Antibody substitutions at the surface of a Cx9C protein

A loop tyrosine, just past the end of a helix, marked one edge of the binding site on mitochondrial Cx9C motif-containing protein 4 from Torulaspora. The binder was an antibody Fv, made of a VH and a VL chain.

Target sequence: MSDPCKPEACAIQNCLISSDYKESKCQDLVDQLYRCCDKFYKEDGKENKSPCCPKPDLLALKMKQRGL

Starting design: VH: EVKLVESGGGLVQPGGSRKLSCAASGFPFRVFDMAWVRQAPGKGPEWVAFIDLDGSEKYYADTVTGRFTISRENAKNTLYLEMSSLRSEDTAMYYCARVLSHNGKFNLFDYWGQGTSVTVSS VL: DVVMTQTPLSLPVSLGDQASISCRSSQSLVDSNGNTLLHWYLQKPGQSPKLLIYKASNRFSGVPDRFSGSGSGTDFTLKISRVEAEDLGVYFCSQSIQYPITFGGGTKLEIK

The predicted pose of the binder on its target:
């Protein structure tokens, strides 16, 4: 089973190379990854694994720090 | 700052085994592809192995295929290289490198660690 | 395999000189989208390689503008407009058009 948030993670890599490493232009994509991860854990449970996602406690911290 | 720190090198006899580790920090490790690159004394770098961000794709140089295994633990921000059946020609400095891929294809090694030395000698 | 050939092997310079390093590939490095997948790395004495130029002509973050890359197809050049002591080391070109990823043998920039 492929990681459901892999496209969001790959989009961040694409953005860095296309923006000449201007990370500020890629922050919306980081938010989209975190939103994807949040949906993944809510729908599939916190015991499920996603290599592209922080663990649930770290994800919650990261989303709070970013106002999400 | 992006930081990659390799460990696990040392002296090993031919036919022996070794497992290298690379601790990553300063970036979201789980959203980057990774690689091992080695450099024999006095020579240019040689790509060894590649692993994509979720570990579903792995590629190896012909010189190491069947003897080396790349893996990663995203929860621990750690990249690994298991080496077996080591030969004298595997003697090199081994670098952990971050890979920036574009449109699903490998593009470049944008950050490198400081390396860990592996010497295969009888 | 794509063979990368660098010249010269050693380039002695005086500080303040212009330096020019050549890299040739055994096949075109231009992908189907028009990107040139040729990259330059600098390895200073006692250090690991660091990315300098990517996609032939783009300077990586923190790289001074005295470094410039040019070329397309199979012939590539790295130029340093005024060599400083921190520029000394070995320069490697690399291609990422296909596996295996390959590097040139290096050009050592050193003081006369």
């Amino acid at each position: 089973m492929s990681d459901p948030c892999k496209p969001e993670a790959c989009a961040i890599q694409n953005c860095l190379i296309s923006s000449d490493y201007k990370e500020s232009k890629c922050q919306d994509l980081v938010d989209q990854l975190y939103r994807c991860c949040d949906k993944f854990y809510k729908e599939d449970g916190k015991e499920n694994k996603s290599p592209c996602c922080p663990k649930p406690d770290l994800l919650a911290l990261k989303m709070k720090q970013r106002g999400l | 700052e992006v930081k990659l720190v390799e460990s696990g090198g040392g002296l090993v006899q031919p036919g022996g085994s070794r497992k290298l580790s690379c601790a990553a920090s300063g970036f979201p490790f789980r959203v980057f592809d990774m690689a091992w690159v080695r450099q024999a004394p006095g020579k240019g770098p040689e790509w060894v192995a590649f692993i994509d961000l979720d570990g579903s794709e792995k590629y190896y140089a012909d010189t190491v295929t069947g003897r080396f295994t790349i893996s990663r633990e995203n929860a621990k921000n750690t990249l690994y290289l298991e080496m077996s059946s080591l030969r004298s020609e595997d003697t090199a400095m081994y670098y952990c490198a971050r890979v920036l891929s574009h449109n699903g294809k490998f593009n470049l090694f944008d950050y490198w660690g400081q390396g860990t030395s592996v010497t295969v000698s009888s | 395999d794509v063979v990368m050939t660098q010249t010269p092997l050693s380039l002695p310079v005086s500080l303040g000189d212009q330096a020019s390093i050549s890299c040739r590939s055994s096949q075109s490095l231009v992908d189907s989208n028009g990107n040139t997948l040729l990259h330059w790395y600098l390895q200073k004495p006692g250090q690991s390689p660091k990315l300098l130029i990517y996609k032939a002509s783009n300077r990586f973050s923190g790289v001074p503008d005295r470094f410039s890359g040019s070329g397309s197809g199979t012939d590539f050049t790295l130029k340093i407009s005024r060599v400083e002591a921190e520029d000394l080391g070995v320069y490697f070109c690399s291609q990422s058009i296909q596996y295996p990823i390959t590097f040139g043998g290096g050009t050592k920039l050193e003081i006369k």

All structures and binding outcomes here were computational estimates, and none was measured. Numbering runs sequentially along each chain rather than by an antibody scheme. Binder residues are marked VH or VL, and unmarked residues belong to the target.

In the starting model, that tyrosine, Tyr21, lay between the two antibody chains. CDR-H3 covered the helix from Gln13 to Ile17, CDR-H2 surrounded Lys6, and CDR-H1 reached a loop spanning Pro51 to Pro54. Each mutant was made from the best design so far, called the working design, and compared with it.

Mutant 1. VH Leu100Ala left the binder no more or less sticky in the prediction. This CDR-H3 leucine had touched Gln13, Leu16, Ile17 and Tyr21, whereas alanine reached only Ile17. The extra contacts apparently brought little net benefit. The working design stayed as it was.

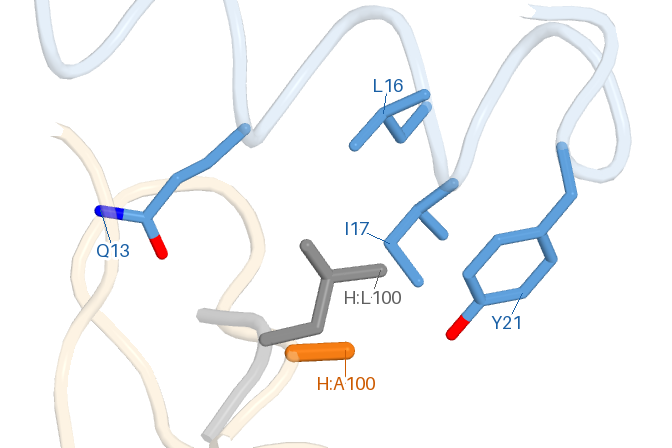
VH Leu100Ala, with the old side chain in gray, the new one in orange, and target Gln13, Leu16, Ile17 and Tyr21 in blue. In every panel, a dashed line is a polar contact in that particular model; the text follows the consensus of the predictions, so the two can differ.

Mutant 2. With VH His102Tyr, predicted binding improved relative to the working design. Both rings lay against Asn14 and Ile17 from CDR-H3, while elsewhere VH Asp33 gained a hydrogen bond to Gln13. The larger ring may have covered the helix better. This substitution was carried forward.

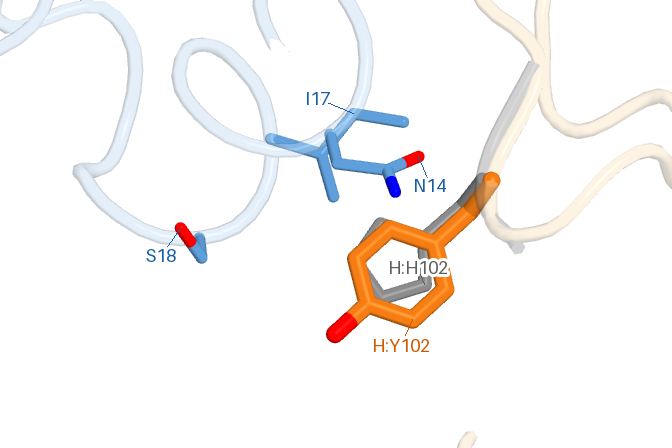
VH His102Tyr beside target Asn14, Ile17 and Ser18.

Mutant 3. VH Asp33Asn with VL Asp31Asn gave a modelled interface likely worse than that of the working design. In CDR-H1, the hydrogen bond to Gln13 dwindled to a glancing contact, while the CDR-L1 position had no lasting contact in either form. A carboxylate may suit the glutamine amide better, but neither substitution was tested alone. Both were dropped.

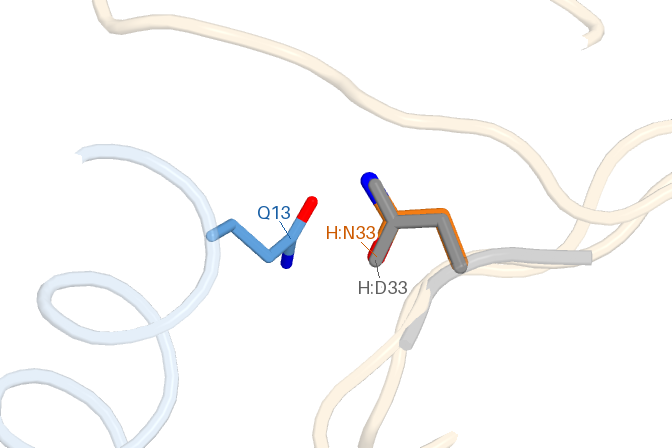
VH Asp33Asn beside target Gln13.

Mutant 4. When VH Asp110Lys was introduced, predicted binding declined sharply. The CDR-H3 aspartate had rested against Tyr21 and hydrogen-bonded to it, and the mutant could not be placed reliably. Lysine is longer, oppositely charged and unable to accept a hydrogen bond, any of which could have mattered. Aspartate stayed.

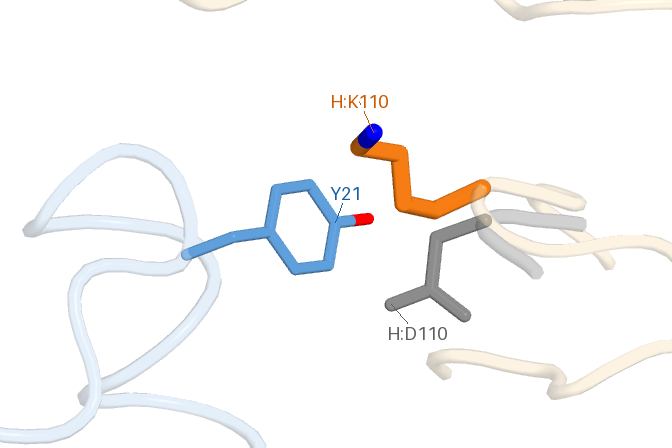
VH Asp110Lys beside target Tyr21.

Mutant 5. VL Tyr54Thr yielded a binder expected to grip the target less firmly. This framework tyrosine had hydrogen-bonded to Asp20 and leaned on Tyr21. Threonine was plausibly too short to span both, although its modelled position was too uncertain to confirm this. Tyrosine was retained.

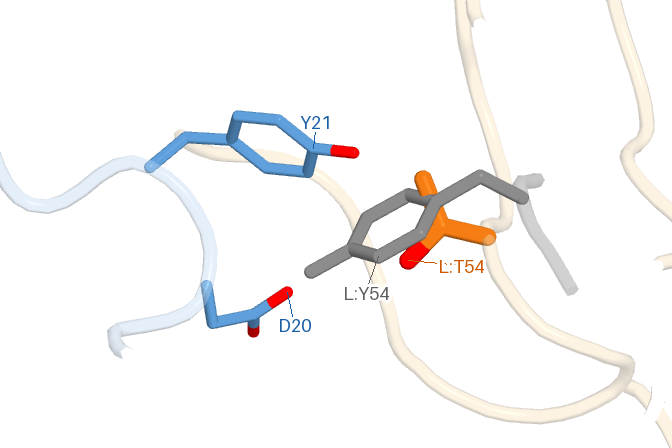
VL Tyr54Thr beside target Asp20 and Tyr21.

Mutant 6. VH Arg30Lys with VH Asp110Tyr rendered the binder far less sticky in the prediction. The CDR-H1 arginine had lain along Cys52, Cys53 and Pro54, and the aspartate had held Tyr21. No dependable arrangement emerged for the mutant, so the loss could not be traced to either substitution. Neither was kept.

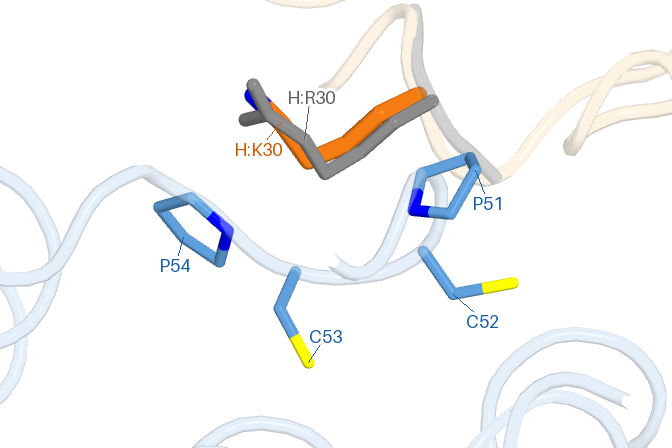
VH Arg30Lys beside target Pro51, Cys52, Cys53 and Pro54.

Mutant 7. With VH Asp52Tyr, predicted binding remained about the same. A salt bridge from CDR-H2 to Lys6 became a faint touch. VH Val31 also lost Ile12, VH Leu53 lost Lys6, and VH Asp33 lost its hydrogen bond to Gln13. The contacts did not explain this tolerance, which suggested that neither polar link was indispensable. The working design was unchanged.

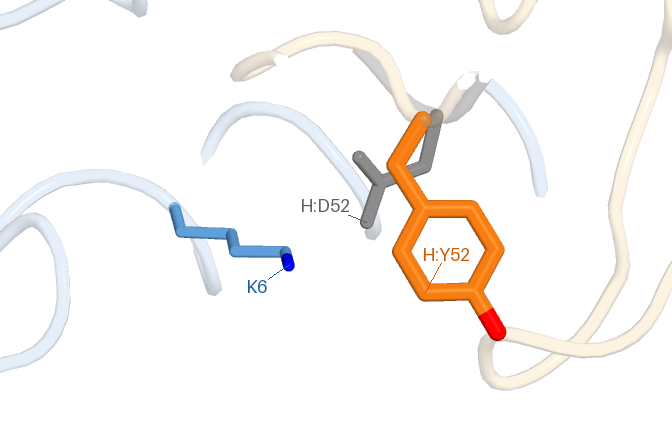
VH Asp52Tyr beside target Lys6.

Mutant 8. VH Leu100Val gave a modelled interface likely far better than that of the working design. Valine kept Gln13 and Ile17 but gave up Leu16 and Tyr21, so added contacts did not account for the gain. Since alanine had only matched leucine, a compact, beta-branched side chain may have filled the space without crowding it. Valine was carried forward.

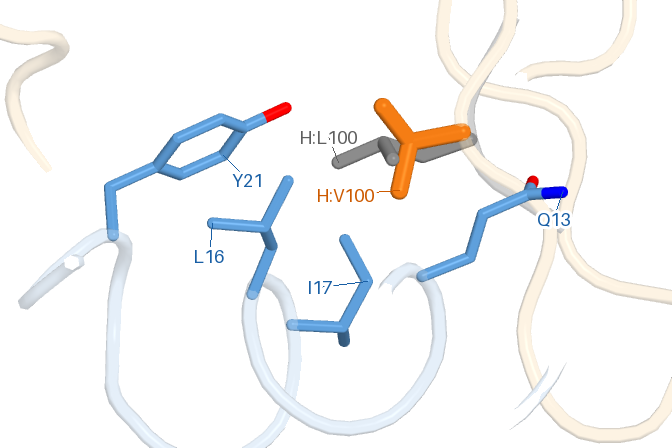
VH Leu100Val beside target Gln13, Leu16, Ile17 and Tyr21.

Mutant 9. When VH Arg30Val and VH Val100Thr were introduced, predicted binding declined. The CDR-H1 valine kept Cys52 and Cys53 but traded Pro54 for Pro51. Threonine kept Gln13 and Ile17 and added a hydrogen bond to Tyr21, while VH Leu53 reached Cys52 and VH Ala75 reached Lys55. More contacts thus did not mean a better design, and both substitutions were dropped.

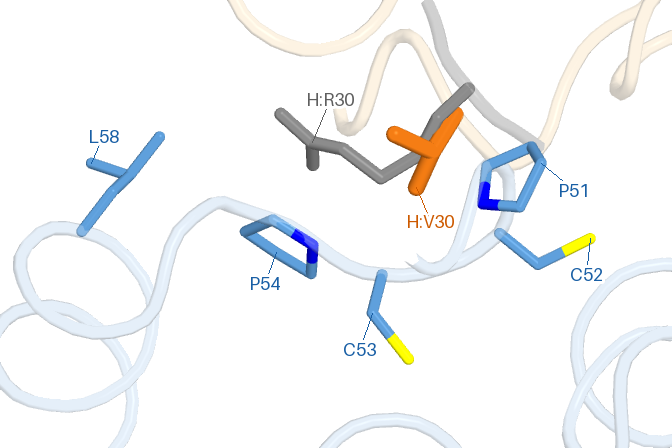
VH Arg30Val beside target Pro51 through Pro54 and Leu58.

Mutant 10. VH Leu53Asn yielded a binder expected to grip about as firmly. The CDR-H2 leucine had pressed against Lys6, Ala9 and Cys10, whereas asparagine only grazed these, Gln13 and Cys52. Close hydrophobic packing here seemed optional. The working design kept leucine.

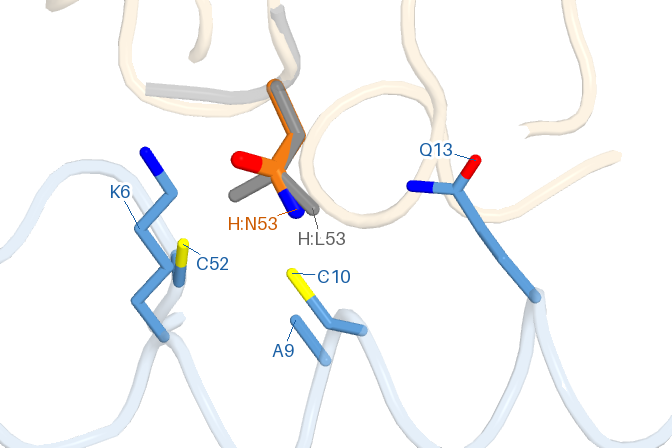
VH Leu53Asn beside target Lys6, Ala9, Cys10, Gln13 and Cys52.

Mutant 11. VH Tyr102Val with VH Leu108Trp, both in CDR-H3, rendered the modelled binder far less sticky. Valine held Ile17 but lost Asn14, and tryptophan settled on Ile17 where leucine had only brushed Ile17 and Tyr21. Gln13 lost its contacts with VH Asp33 and VH Val100, suggesting that the redistributed bulk had disturbed the fit. The pair was discarded.

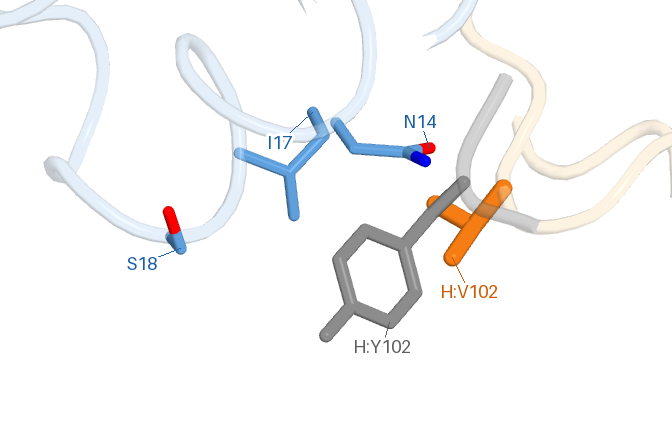
VH Tyr102Val beside target Asn14, Ile17 and Ser18.

Mutant 12. With VH Arg30Lys alone, predicted binding deteriorated greatly. Lysine touched Cys52, Cys53 and Pro54 just as arginine had, so the contacts offered no explanation. Positive charge was evidently not enough, and arginine's flat guanidinium group may have suited this loop better. Arginine stayed.

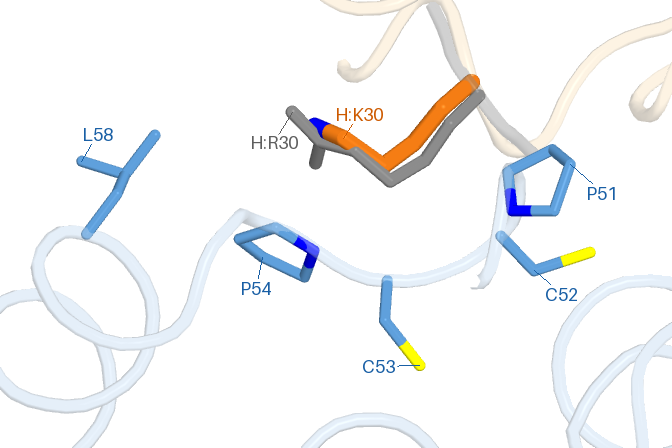
VH Arg30Lys beside target Pro51 through Pro54 and Leu58.

Mutant 13. VH Tyr102Val alone gave a modelled interface likely worse than that of the working design. Valine still met Asn14 and Ile17, though presumably with less surface than a ring. The loss was smaller than in mutant 11, implying that VH Leu108Trp had added harm there. Tyrosine was retained.

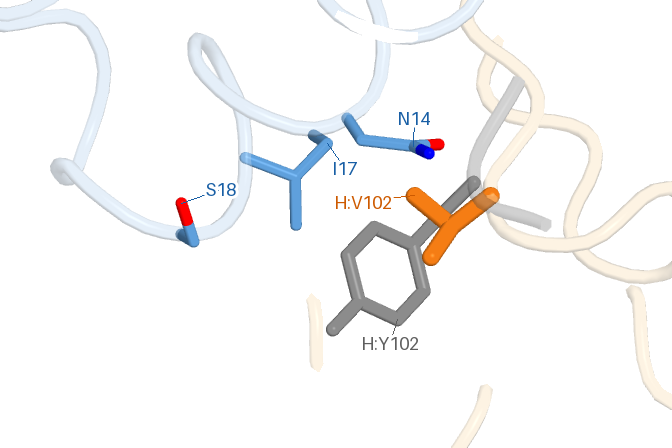
VH Tyr102Val beside target Asn14, Ile17 and Ser18.

Mutant 14. When VH Phe32Tyr and VH Tyr102Pro were introduced, predicted binding declined steeply. The CDR-H1 ring kept Leu16 but lost Gln13. Proline still touched Asn14 and Ile17, but the backbone hydrogen bond from VH Asn103 to Asn14 disappeared. Proline's rigidity may have reshaped CDR-H3, although its effect was not isolated. Neither substitution was kept.

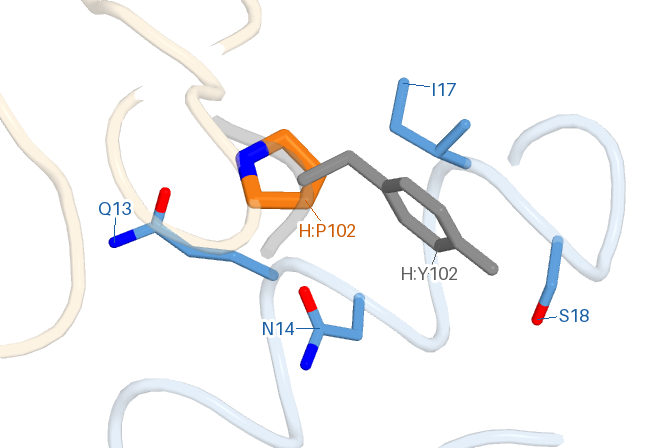
VH Tyr102Pro beside target Gln13, Asn14, Ile17 and Ser18.

Mutant 15. VH Arg30Ile with VL Phe60Tyr yielded a binder expected to grip far less firmly. Isoleucine still lay along Cys52 to Pro54, and the CDR-L2 ring still met Tyr21. VH Val100 gained contact with Tyr21, but VH Asp110 lost its hydrogen bond there and VH Phe32 lost Gln13. These indirect losses may have contributed, and either substitution could have caused them. Both were dropped.

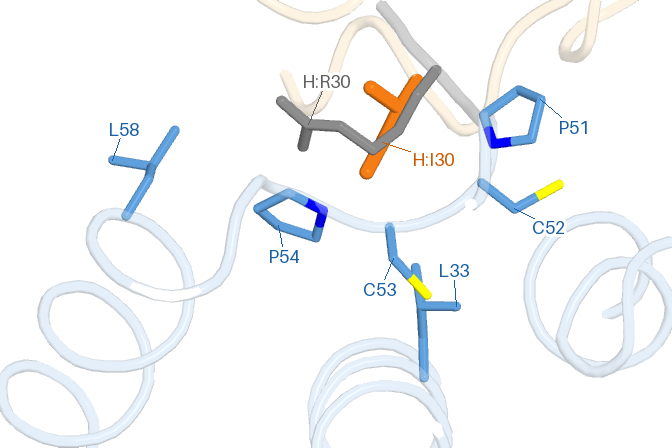
VH Arg30Ile beside target Leu33, Pro51 through Pro54, and Leu58.

Mutant 16. VH Pro28Leu with VL Leu37Val rendered the binder stickier in the prediction. Neither original residue had made lasting contact. The CDR-H1 leucine now brushed Val30, Leu33 and Tyr34 of the target, while the CDR-L1 valine remained unengaged. VH Arg30 gained hydrogen bonds to the backbone of Pro51 and Cys53, and VL Lys55 formed a salt bridge with Asp20, although VH Leu53 lost Lys6. The benefit may therefore have been largely indirect. Both substitutions were carried forward, with their separate contributions unknown.

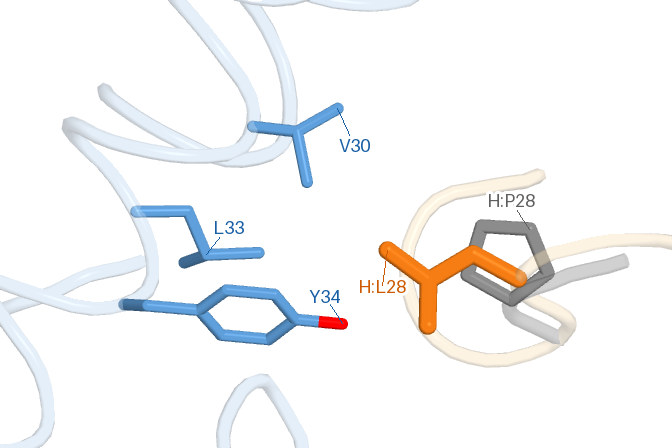
VH Pro28Leu beside target Val30, Leu33 and Tyr34.

Mutant 17. With VH Leu53Tyr, predicted binding deteriorated severely. Leucine had sat on Ala9 and Cys10, whereas tyrosine met Asp3, Lys6, Pro51 and Cys52 and hydrogen-bonded to Asp3. VL Tyr54 gained a hydrogen bond to Asp20, and VL Lys55 reached Ile17. However, Lys6 lost its salt bridge with VH Asp52 and its packing with VH Asp54, and Gln13 lost its bond to VH Asp33. Since asparagine had been tolerated, the ring's bulk was a likely cause. Leucine stayed.

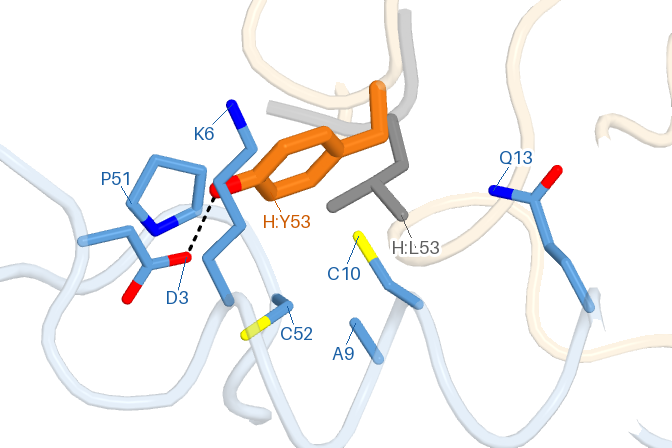
VH Leu53Tyr among target Asp3, Lys6, Ala9, Cys10, Gln13, Pro51 and Cys52.

Mutant 18. VL Tyr54Leu gave a modelled interface likely worse than that of the working design. Leucine kept Tyr21 but lost Asp20, which VL Asn58 now touched. VH Leu53 exchanged Cys10 for Lys6, and VH Val31 lost Ile12. Together with the threonine result, this suggested that tyrosine's reach across both loop residues mattered, and it was retained.

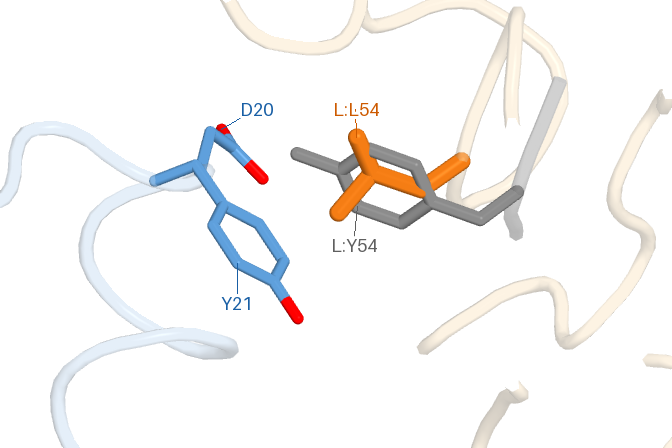
VL Tyr54Leu beside target Asp20 and Tyr21.

The best design overall was mutant 16, which carried VH Pro28Leu, VH Leu100Val, VH His102Tyr and VL Leu37Val. It was predicted to bind far better than the starting design, and its interface was modelled with confidence.

Final design: VH: EVKLVESGGGLVQPGGSRKLSCAASGFLFRVFDMAWVRQAPGKGPEWVAFIDLDGSEKYYADTVTGRFTISRENAKNTLYLEMSSLRSEDTAMYYCARVVSYNGKFNLFDYWGQGTSVTVSS VL: DVVMTQTPLSLPVSLGDQASISCRSSQSLVDSNGNTVLHWYLQKPGQSPKLLIYKASNRFSGVPDRFSGSGSGTDFTLKISRVEAEDLGVYFCSQSIQYPITFGGGTKLEIK

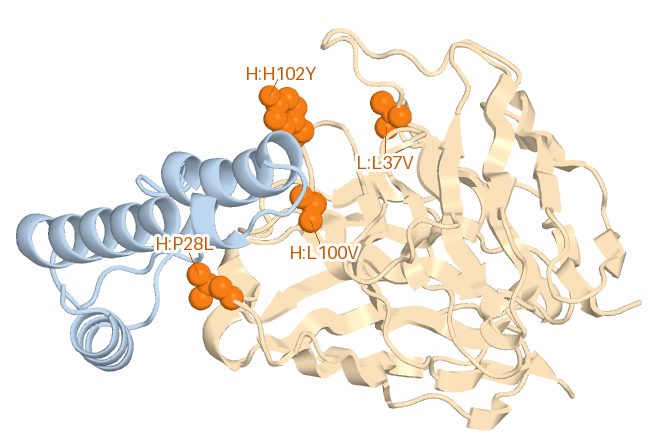
The final complex, with the target in pale blue, the binder in pale orange, and side chains that differ from the start as orange spheres.

Along the helix at Gln13, Asn14 and Ile17, the predictions favored a compact valine at VH 100 and a broad tyrosine at VH 102, with VH Phe32 and VH Asp33 also meeting Gln13. Around Asp20 and Tyr21, they favored an aspartate acceptor at VH 110 and tyrosine at VL 54, accompanied by VL Lys55 and VL Phe60. At the Pro51 to Pro54 loop, they favored arginine at VH 30, which even lysine could not replace. VH Leu28 and VL Val37 were favored as a pair.

The region near Lys6 was more forgiving, accepting tyrosine at VH 52 or asparagine at VH 53. The predictions argued against a bulky ring at VH 53 and probably at VH 108, lysine at VH 110, and smaller nonaromatic side chains at VH 102 or VL 54.